Fitting a minibinder to a DinB family protein

How can a small protein grip a helical surface where charged and greasy side chains lie side by side? Burying leucines is favorable, but covering a lysine or carboxylate strips away water that a polar partner must replace. This is the problem posed by the target, a DinB family protein from Alphaproteobacteria, and the binder has 75 residues with which to solve it.

Target sequence: MPNPAYCQAMARYNLWQNDNLITAANTLSEAERHKDRGAFFGSIQRTFSHLAWGDTIWFSRFADIQPPDLAIADSAQYLPEWEAYCLRRKDLDRQILAWAKEVPEAWFNGDLSWYSGAIERDVTKPKFLLVMQFFNHQTHHRGQIHAMLTAAGARPGDTDIPFMPESYAVL

Starting binder: SDKDVATARRIFEHNYRAFREAYRRFVEALEDGDASDDEIEDALEDLRFDLRDFVFYYRNYLASLRRAREERAAQ

Predicted starting complex, target first:
């Protein structure tokens, strides 16, 4: 079951992996980041945008921050420019780390209710399940981005959690 | 390209300014006779993160410069 220690480990892993993907994507041109590669959201840039949108909307349900202005159907247009993505990604990663450091164990005892635009109704689910969804959604879309980056000739870094560098593990 | 270098430069400069501000705030916390240990630790944590981001994006900017030089040399 997810607990504060789980959230802290996954928040550090999230930052490490986002840095790896930004470094790899930075070796590509703007045109290469926007090229339609047949992925679910088409391009590297659009998939990054959706990932940040997803982090923003889920985190808004945990941490009382402003949800994104755009509905899920437009999520790939949330951050259409590379500079805006990089700045937003860093703000998100720091916020997620801070939340993971402060979330009390008792917070996981219960449900979270929210309005789902995707199914157009109120939904109630256990908080631990939503935390699992939050981090799994990140890994899922990072996998799509990793595949596009390697196909484009970029070289994303290592993905294995146990070998996360100490510089990230102590954050 | 020149556009990619300019973009990487703007990101780096944003993070450089954030680092400078974090340093200023940390020094203020150290010099404030009434700042709590928690306030000083929070400012130090912010400084650590902003320094990290500054270094990360400075390296990305240097890499973009290197690629632009290599592109010109290949013409």
């Amino acid at each position: 079951m997810p607990n504060p220690a789980y959230c802290q480990a996954m928040a550090r892993y999230n930052l490490w992996q986002n840095d790896n993907l930004i470094t790899a994507a930075n070796t590509l041109s703007e045109a290469e980041r926007h090229k339609d590669r047949g992925a679910f959201f088409g391009s590297i840039q659009r998939t990054f945008s959706h990932l940040a949108w997803g982090d923003t909307i889920w985190f808004s349900r945990f941490a009382d921050i402003q949800p994104p202005d755009l509905a899920i159907a437009d999520s790939a247009q949330y951050l259409p420019e590379w500079e805006a993505y990089c700045l937003r990604r860093k703000d998100l990663d720091r916020q997620i780390l801070a939340w993971a450091k402060e979330v009390p164990e008792a917070w996981f005892n219960g449900d979270l209710s929210w309005y789902s635009g995707a199914i157009e109704r109120d939904v109630t689910k256990p908080k631990f399940l939503l935390v699992m969804q939050f981090f799994n959604h990140q890994t899922h879309h990072r996998g799509q981005i990793h595949a596009m980056l390697t196909a484009a000739g970029a070289r994303p870094g290592d993905t294995d959690i146990p070998f996360m560098p100490e510089s990230y593990a102590v954050l | 390209s020149d556009k990619d270098v300019a973009t990487a430069r703007r990101i780096f400069e944003h993070n450089y300014r954030a680092f400078r501000e974090a340093y200023r705030r940390f020094v203020e916390a150290l010099e404030d006779g009434d700042a709590s240990d928690d306030e000083i630790e929070d400012a130090l944590e912010d400084l650590r993160f902003d320094l990290r981001d500054f270094v990360f994006y400075y390296r990305n900017y240097l890499a973009s410069l290197r690629r632009a030089r290599e592109e010109r040399a290949a013409q």

Nothing here is measured: the structures are computed, and every statement about binding is inferred from them. The binder meets the target with two helices. Each mutant is built on, and compared with, the current lead, which at first is the starting binder.

Q: What follows from R to Q at position 52 together with F to Y at position 56?

A: The mutant is a far poorer predicted binder and is dropped. In the current lead, the second helix uses R52 to touch target L15 and form a salt bridge with target D19, while F56 rests against target D19 and I22. Glutamine removes a charge and tyrosine adds a hydroxyl, but the mutant cannot be placed reliably on the target, so neither can be singled out.

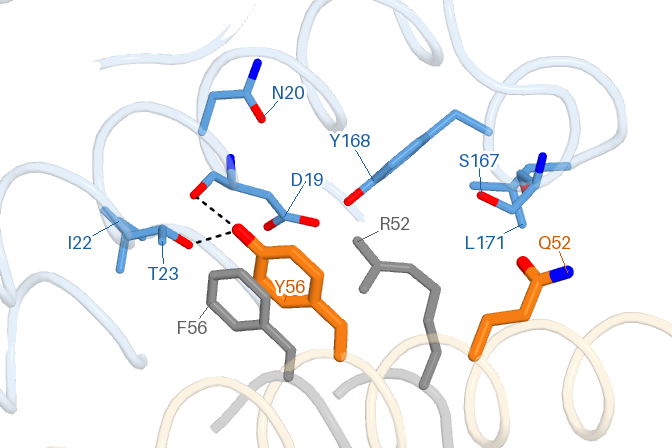
F to Y at position 56 and R to Q at position 52, with target D19, I22 and Y168; old side chains are gray, new ones orange and target residues blue. Here and below, any dashes link polar atoms that lie close in one sampled model; the discussion ignores those that don't recur across predictions.

Q: How does D to H at position 42 fare?

A: It scores above the current lead and takes its place. Neither side chain keeps a steady contact with the target from this second-helix position. Binder S64 gains a hydrogen bond to target N26, but that is far along the helix, and the local contacts do not explain the gain.

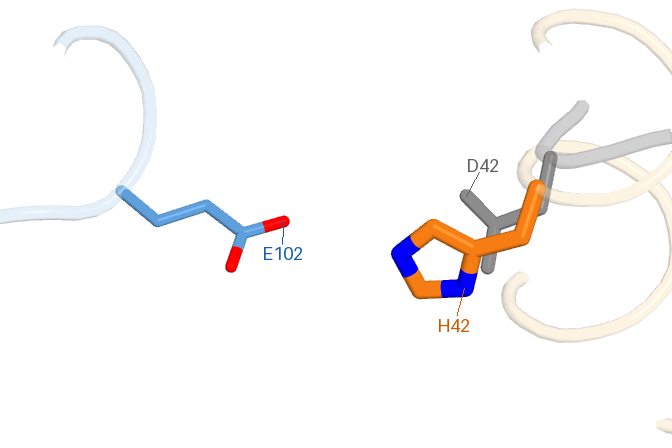
D to H at position 42, shown with target E102.

Q: What about A to D at position 18, with A to G at position 63?

A: This mutant is predicted to bind more tightly, and both replacements are carried forward. On the first helix, A18 has no lasting partner, whereas D18 forms a salt bridge with target K90, and nearby binder N15 gains a hydrogen bond to the same lysine. Position 63 stays out of contact. Pairing the lysine plausibly outweighs what binder R52, Y57 and N60 lose, though the replacements are not tested apart.

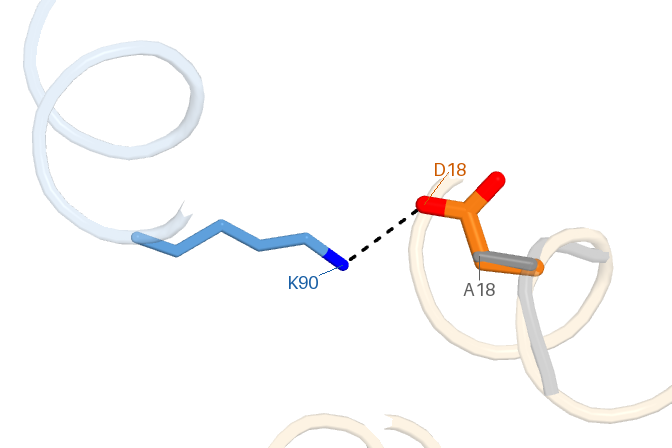
A to D at position 18, shown with target K90.

Q: Suppose we combine D to E at position 4 and R to G at position 67?

A: The result scores far below the current lead. E4 keeps the aspartate's contact with target S29 and its hydrogen bond to the backbone of target E30. G67 loses the arginine's hold on target T27 and the backbone of N26. Glycine also favors helices poorly, making it a reasonable suspect, but its share of the damage is unknown.

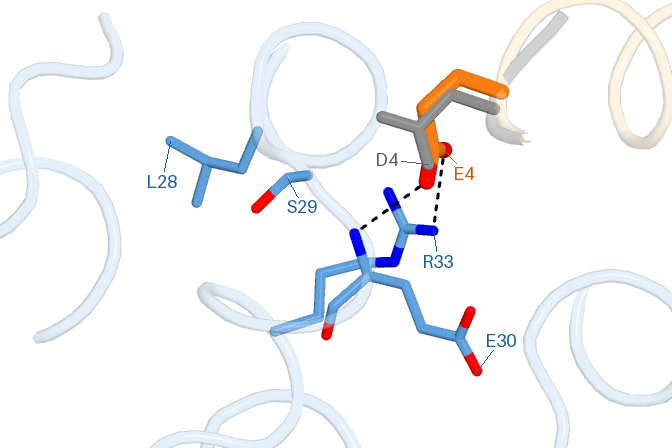
D to E at position 4, shown with target S29, E30 and R33.

Q: Where do K to S at position 3 and F to Y at position 49 leave us?

A: The mutant scores about level with the current lead, which stays. S3 gives up the salt bridge to target E30. F49 lies against target R94, L97 and L171; Y49 trades L171 for K90 and hydrogen-bonds to the backbone at target K90 and R94. Either both replacements matter little or their effects cancel.

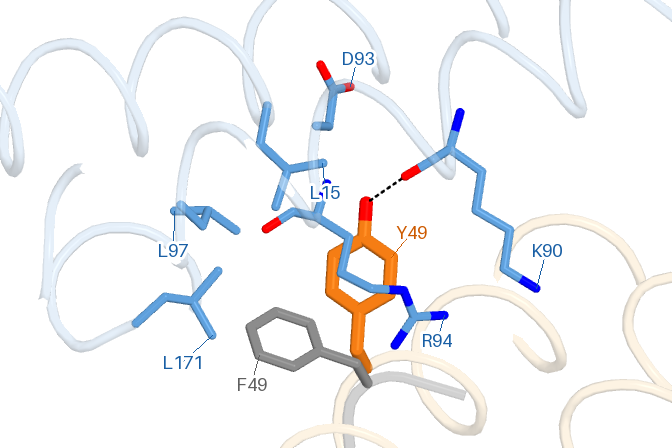
F to Y at position 49, shown with target K90, R94, L97 and L171.

Q: What is the effect of R to S at position 52 plus R to N at position 67?

A: Weaker binding is predicted, so neither is kept. Short S52 loses the arginine's contacts with target L15 and D19, and N67 only grazes target N26 and T27. Both positions give up reach, and this mutant alone cannot tell us which loss matters more.

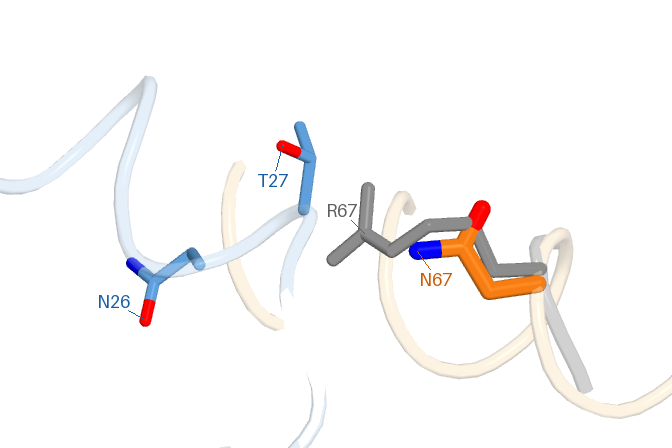
R to N at position 67, shown with target N26 and T27.

Q: Next come I to P at position 11 and N to V at position 60. What happens?

A: The score falls far below that of the current lead. Binder I11 normally sits against target E83 and C86, and N60 against target N26, but the mutant has no dependable modelled position. Proline breaks a helix's backbone hydrogen bonding, and valine has no polar group to offer N26. Either could contribute.

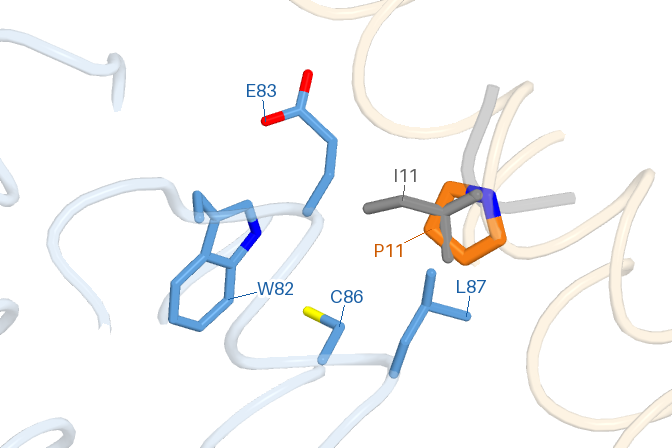
I to P at position 11, shown with target W82, E83, C86 and L87.

Q: How does D to G at position 4 compare?

A: It is a poorer predicted binder. Glycine loses the aspartate's contacts with target S29 and the E30 backbone, while binder N60 swaps packing against target N26 for a hydrogen bond. As this replacement stands alone, it shows that aspartate is favored over glycine here, perhaps for its contacts or for steadying the start of the helix.

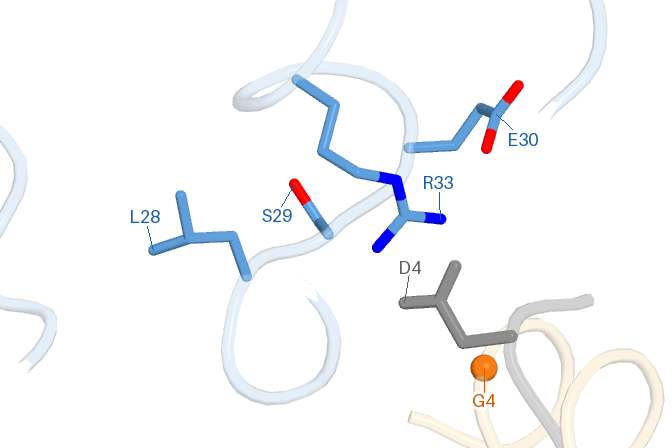
D to G at position 4, shown with target S29, E30 and R33.

Q: What do K to H at position 3 and R to Q at position 10 do?

A: Together they score below the current lead. H3 still touches target E30, with a hydrogen bond in place of the salt bridge. Q10 hardly reaches target E83, which R10 both packs against and pairs with. Since the mutant carrying S3 holds level without the E30 bridge, position 10 is the likelier cause.

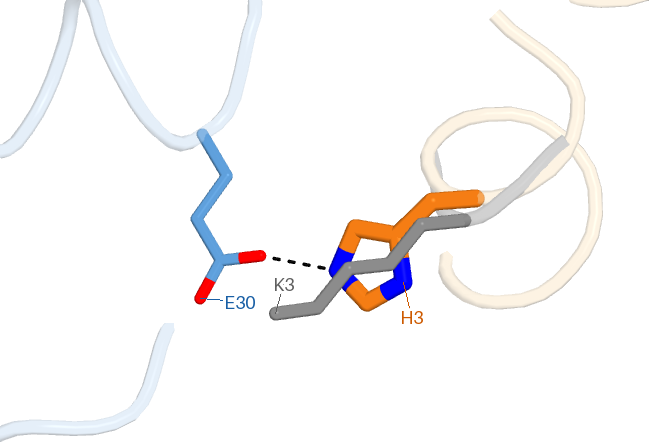
K to H at position 3, shown with target E30.

Q: And N to W at position 15, with F to E at position 49?

A: This mutant is predicted to bind more weakly. W15 spreads over target L87, K90 and R94, but the asparagine's hydrogen bond to K90 disappears, as does the salt bridge from binder D18. E49 keeps only a backbone hydrogen bond to target R94, losing the ring's packing against that residue and target L97 and L171. Both a less well paired lysine and uncovered leucines may be costly.

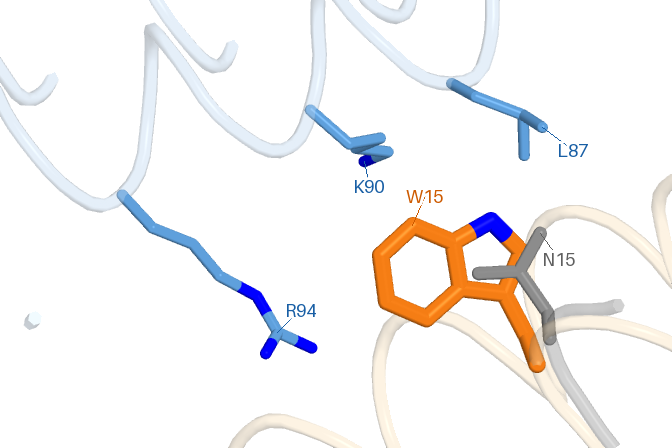
N to W at position 15, shown with target L87, K90 and R94.

Q: What comes of E to D at position 45 and N to Q at position 60?

A: The mutant is a better predicted binder and becomes the current lead. Shortening position 45 reduces the salt bridge with target K101 to a glancing contact. Lengthening position 60 turns simple packing on target N26 into hydrogen bonds with both T23 and N26, which seems the likelier benefit. Elsewhere, binder H42 bonds to target E102, D46 takes over from D53 in pairing with target R94, and binder D4 loses its contacts.

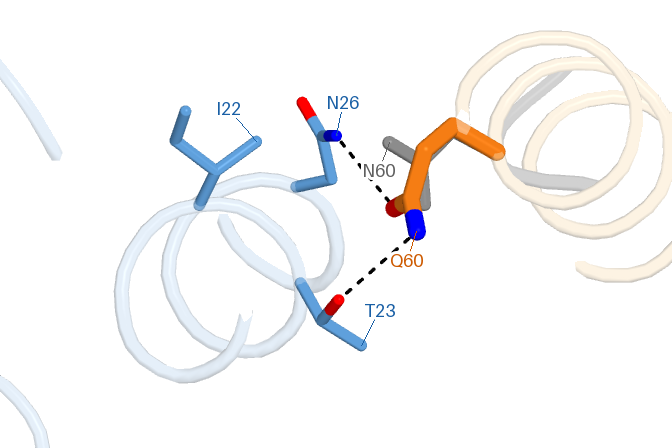
N to Q at position 60, shown with target I22, T23 and N26.

Q: Consider D to E at position 50 with F to K at position 56. How do they score?

A: They score below the current lead. E50 preserves the salt bridges to target K90 and R94. K56 gains one with target D19 but leaves target I22, which the phenyl ring covers. The new charge pair may not repay the lost nonpolar packing, although the longer acid could also contribute.

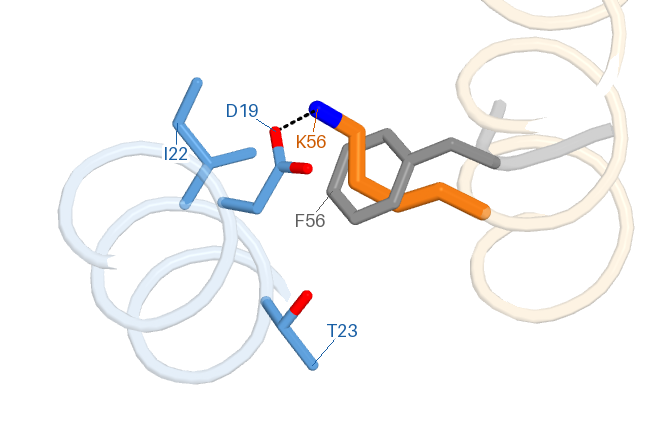
F to K at position 56, shown with target D19, I22 and T23.

Q: What about R to F at position 52 and D to H at position 53?

A: Tighter binding is predicted, and this mutant is the new current lead. R52 touches target L15 and L171 and pairs with D19; F52 instead packs against target S167, Y168 and L171. H53 gives up the aspartate's salt bridge to target K90 but still leans on it, touches target L15 and hydrogen-bonds to D19. The replacements appear complementary, with histidine taking over the arginine's partners while the phenyl ring covers a neighboring patch.

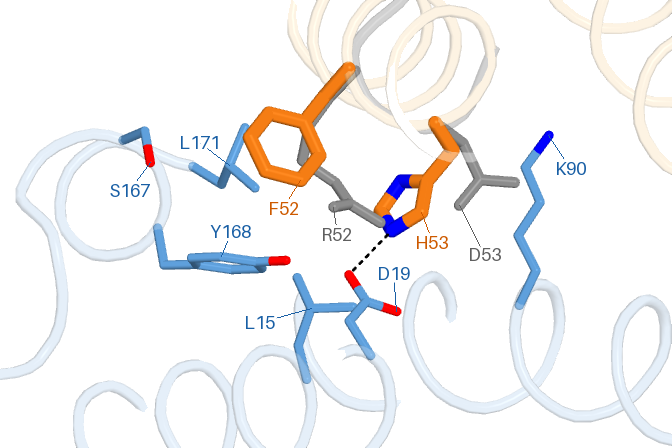
R to F at position 52 and D to H at position 53, shown with target L15, D19, K90, S167, Y168 and L171.

Q: How does R to K at position 10 fare alongside D to W at position 50?

A: The pair makes a poorer predicted binder. K10 still touches target E83 but loses the salt bridge, despite keeping its charge. W50 lies against target K90 and R94 without the aspartate's charge pairing. At both positions, contact alone seems a poor substitute for a salt bridge.

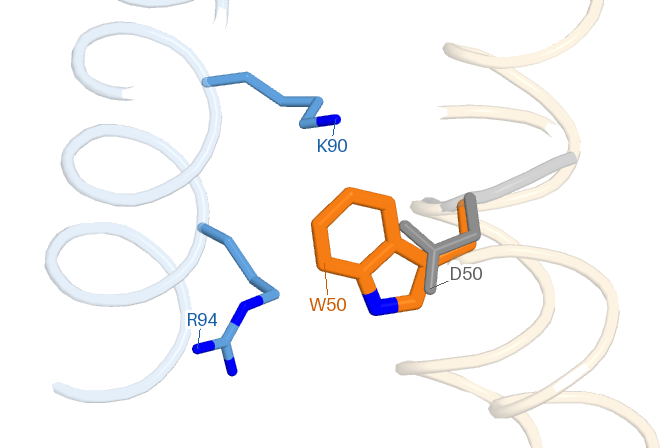
D to W at position 50, shown with target K90 and R94.

Q: What results from F to M at position 52 with R to N at position 67?

A: The score is essentially unchanged, and the current lead stays. M52 covers target S167, Y168 and L171 just as phenylalanine does, suggesting that nonpolar bulk matters more than a ring. N67 again only brushes target N26 and T27, while binder E41 gains a salt bridge to target K101 and R48 bonds to the backbone of target V170. The tolerance of N67 here points to S52 as the likelier problem in the earlier pairing.

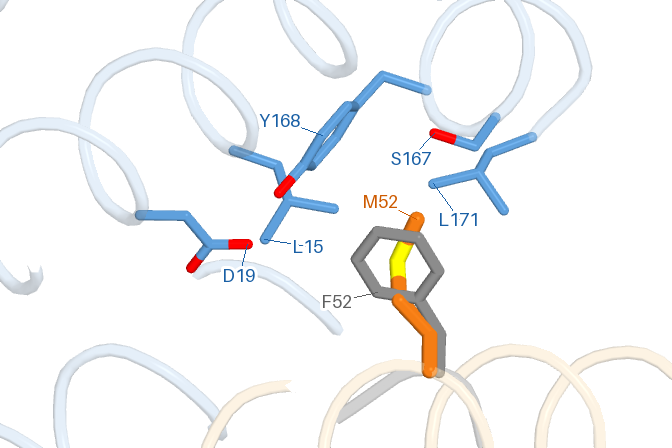
F to M at position 52, shown with target L15, S167, Y168 and L171.

The best design overall carries H42, D18, G63, D45, Q60, F52 and H53. It is a far better predicted binder than the start, and its interface is modelled with confidence.

Final binder: SDKDVATARRIFEHNYRDFREAYRRFVEALEDGDASDDEIEHALDDLRFDLFHFVFYYRQYLGSLRRAREERAAQ

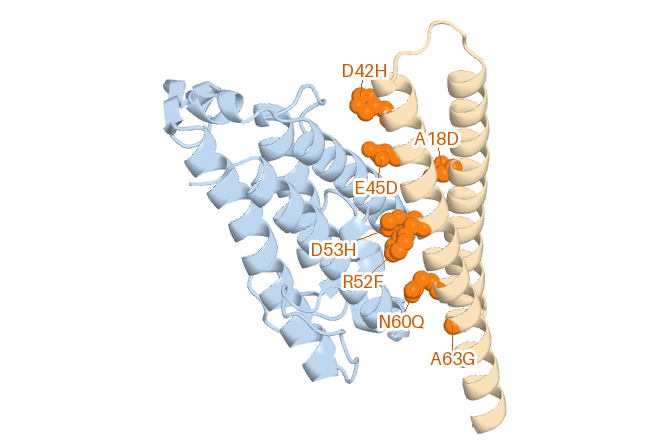
The whole final complex, with the target pale blue, the binder pale orange and the side chains that differ from the start as orange spheres.

For this target, the predictions favor acidic and polar partners around its K90 and R94, supplied by binder N15, D18, D46 and D50, and an arginine at binder position 10 for target E83. They favor nonpolar bulk between the charges: binder I11 against target C86, an aromatic ring at 49, phenylalanine or methionine at 52 against target Y168 and L171, and phenylalanine at 56 over target I22. Binder H53 and Q60 add hydrogen bonds to target D19, T23 and N26.

Positions 3 and 67 seem more forgiving, though only some replacements are tolerated. The predictions argue against glycine at position 4 and, less directly because those replacements come in pairs, against proline at 11, glycine at 67, small polar side chains at 52, charges at 49 or 56, and tryptophans that displace the polar partners of target K90.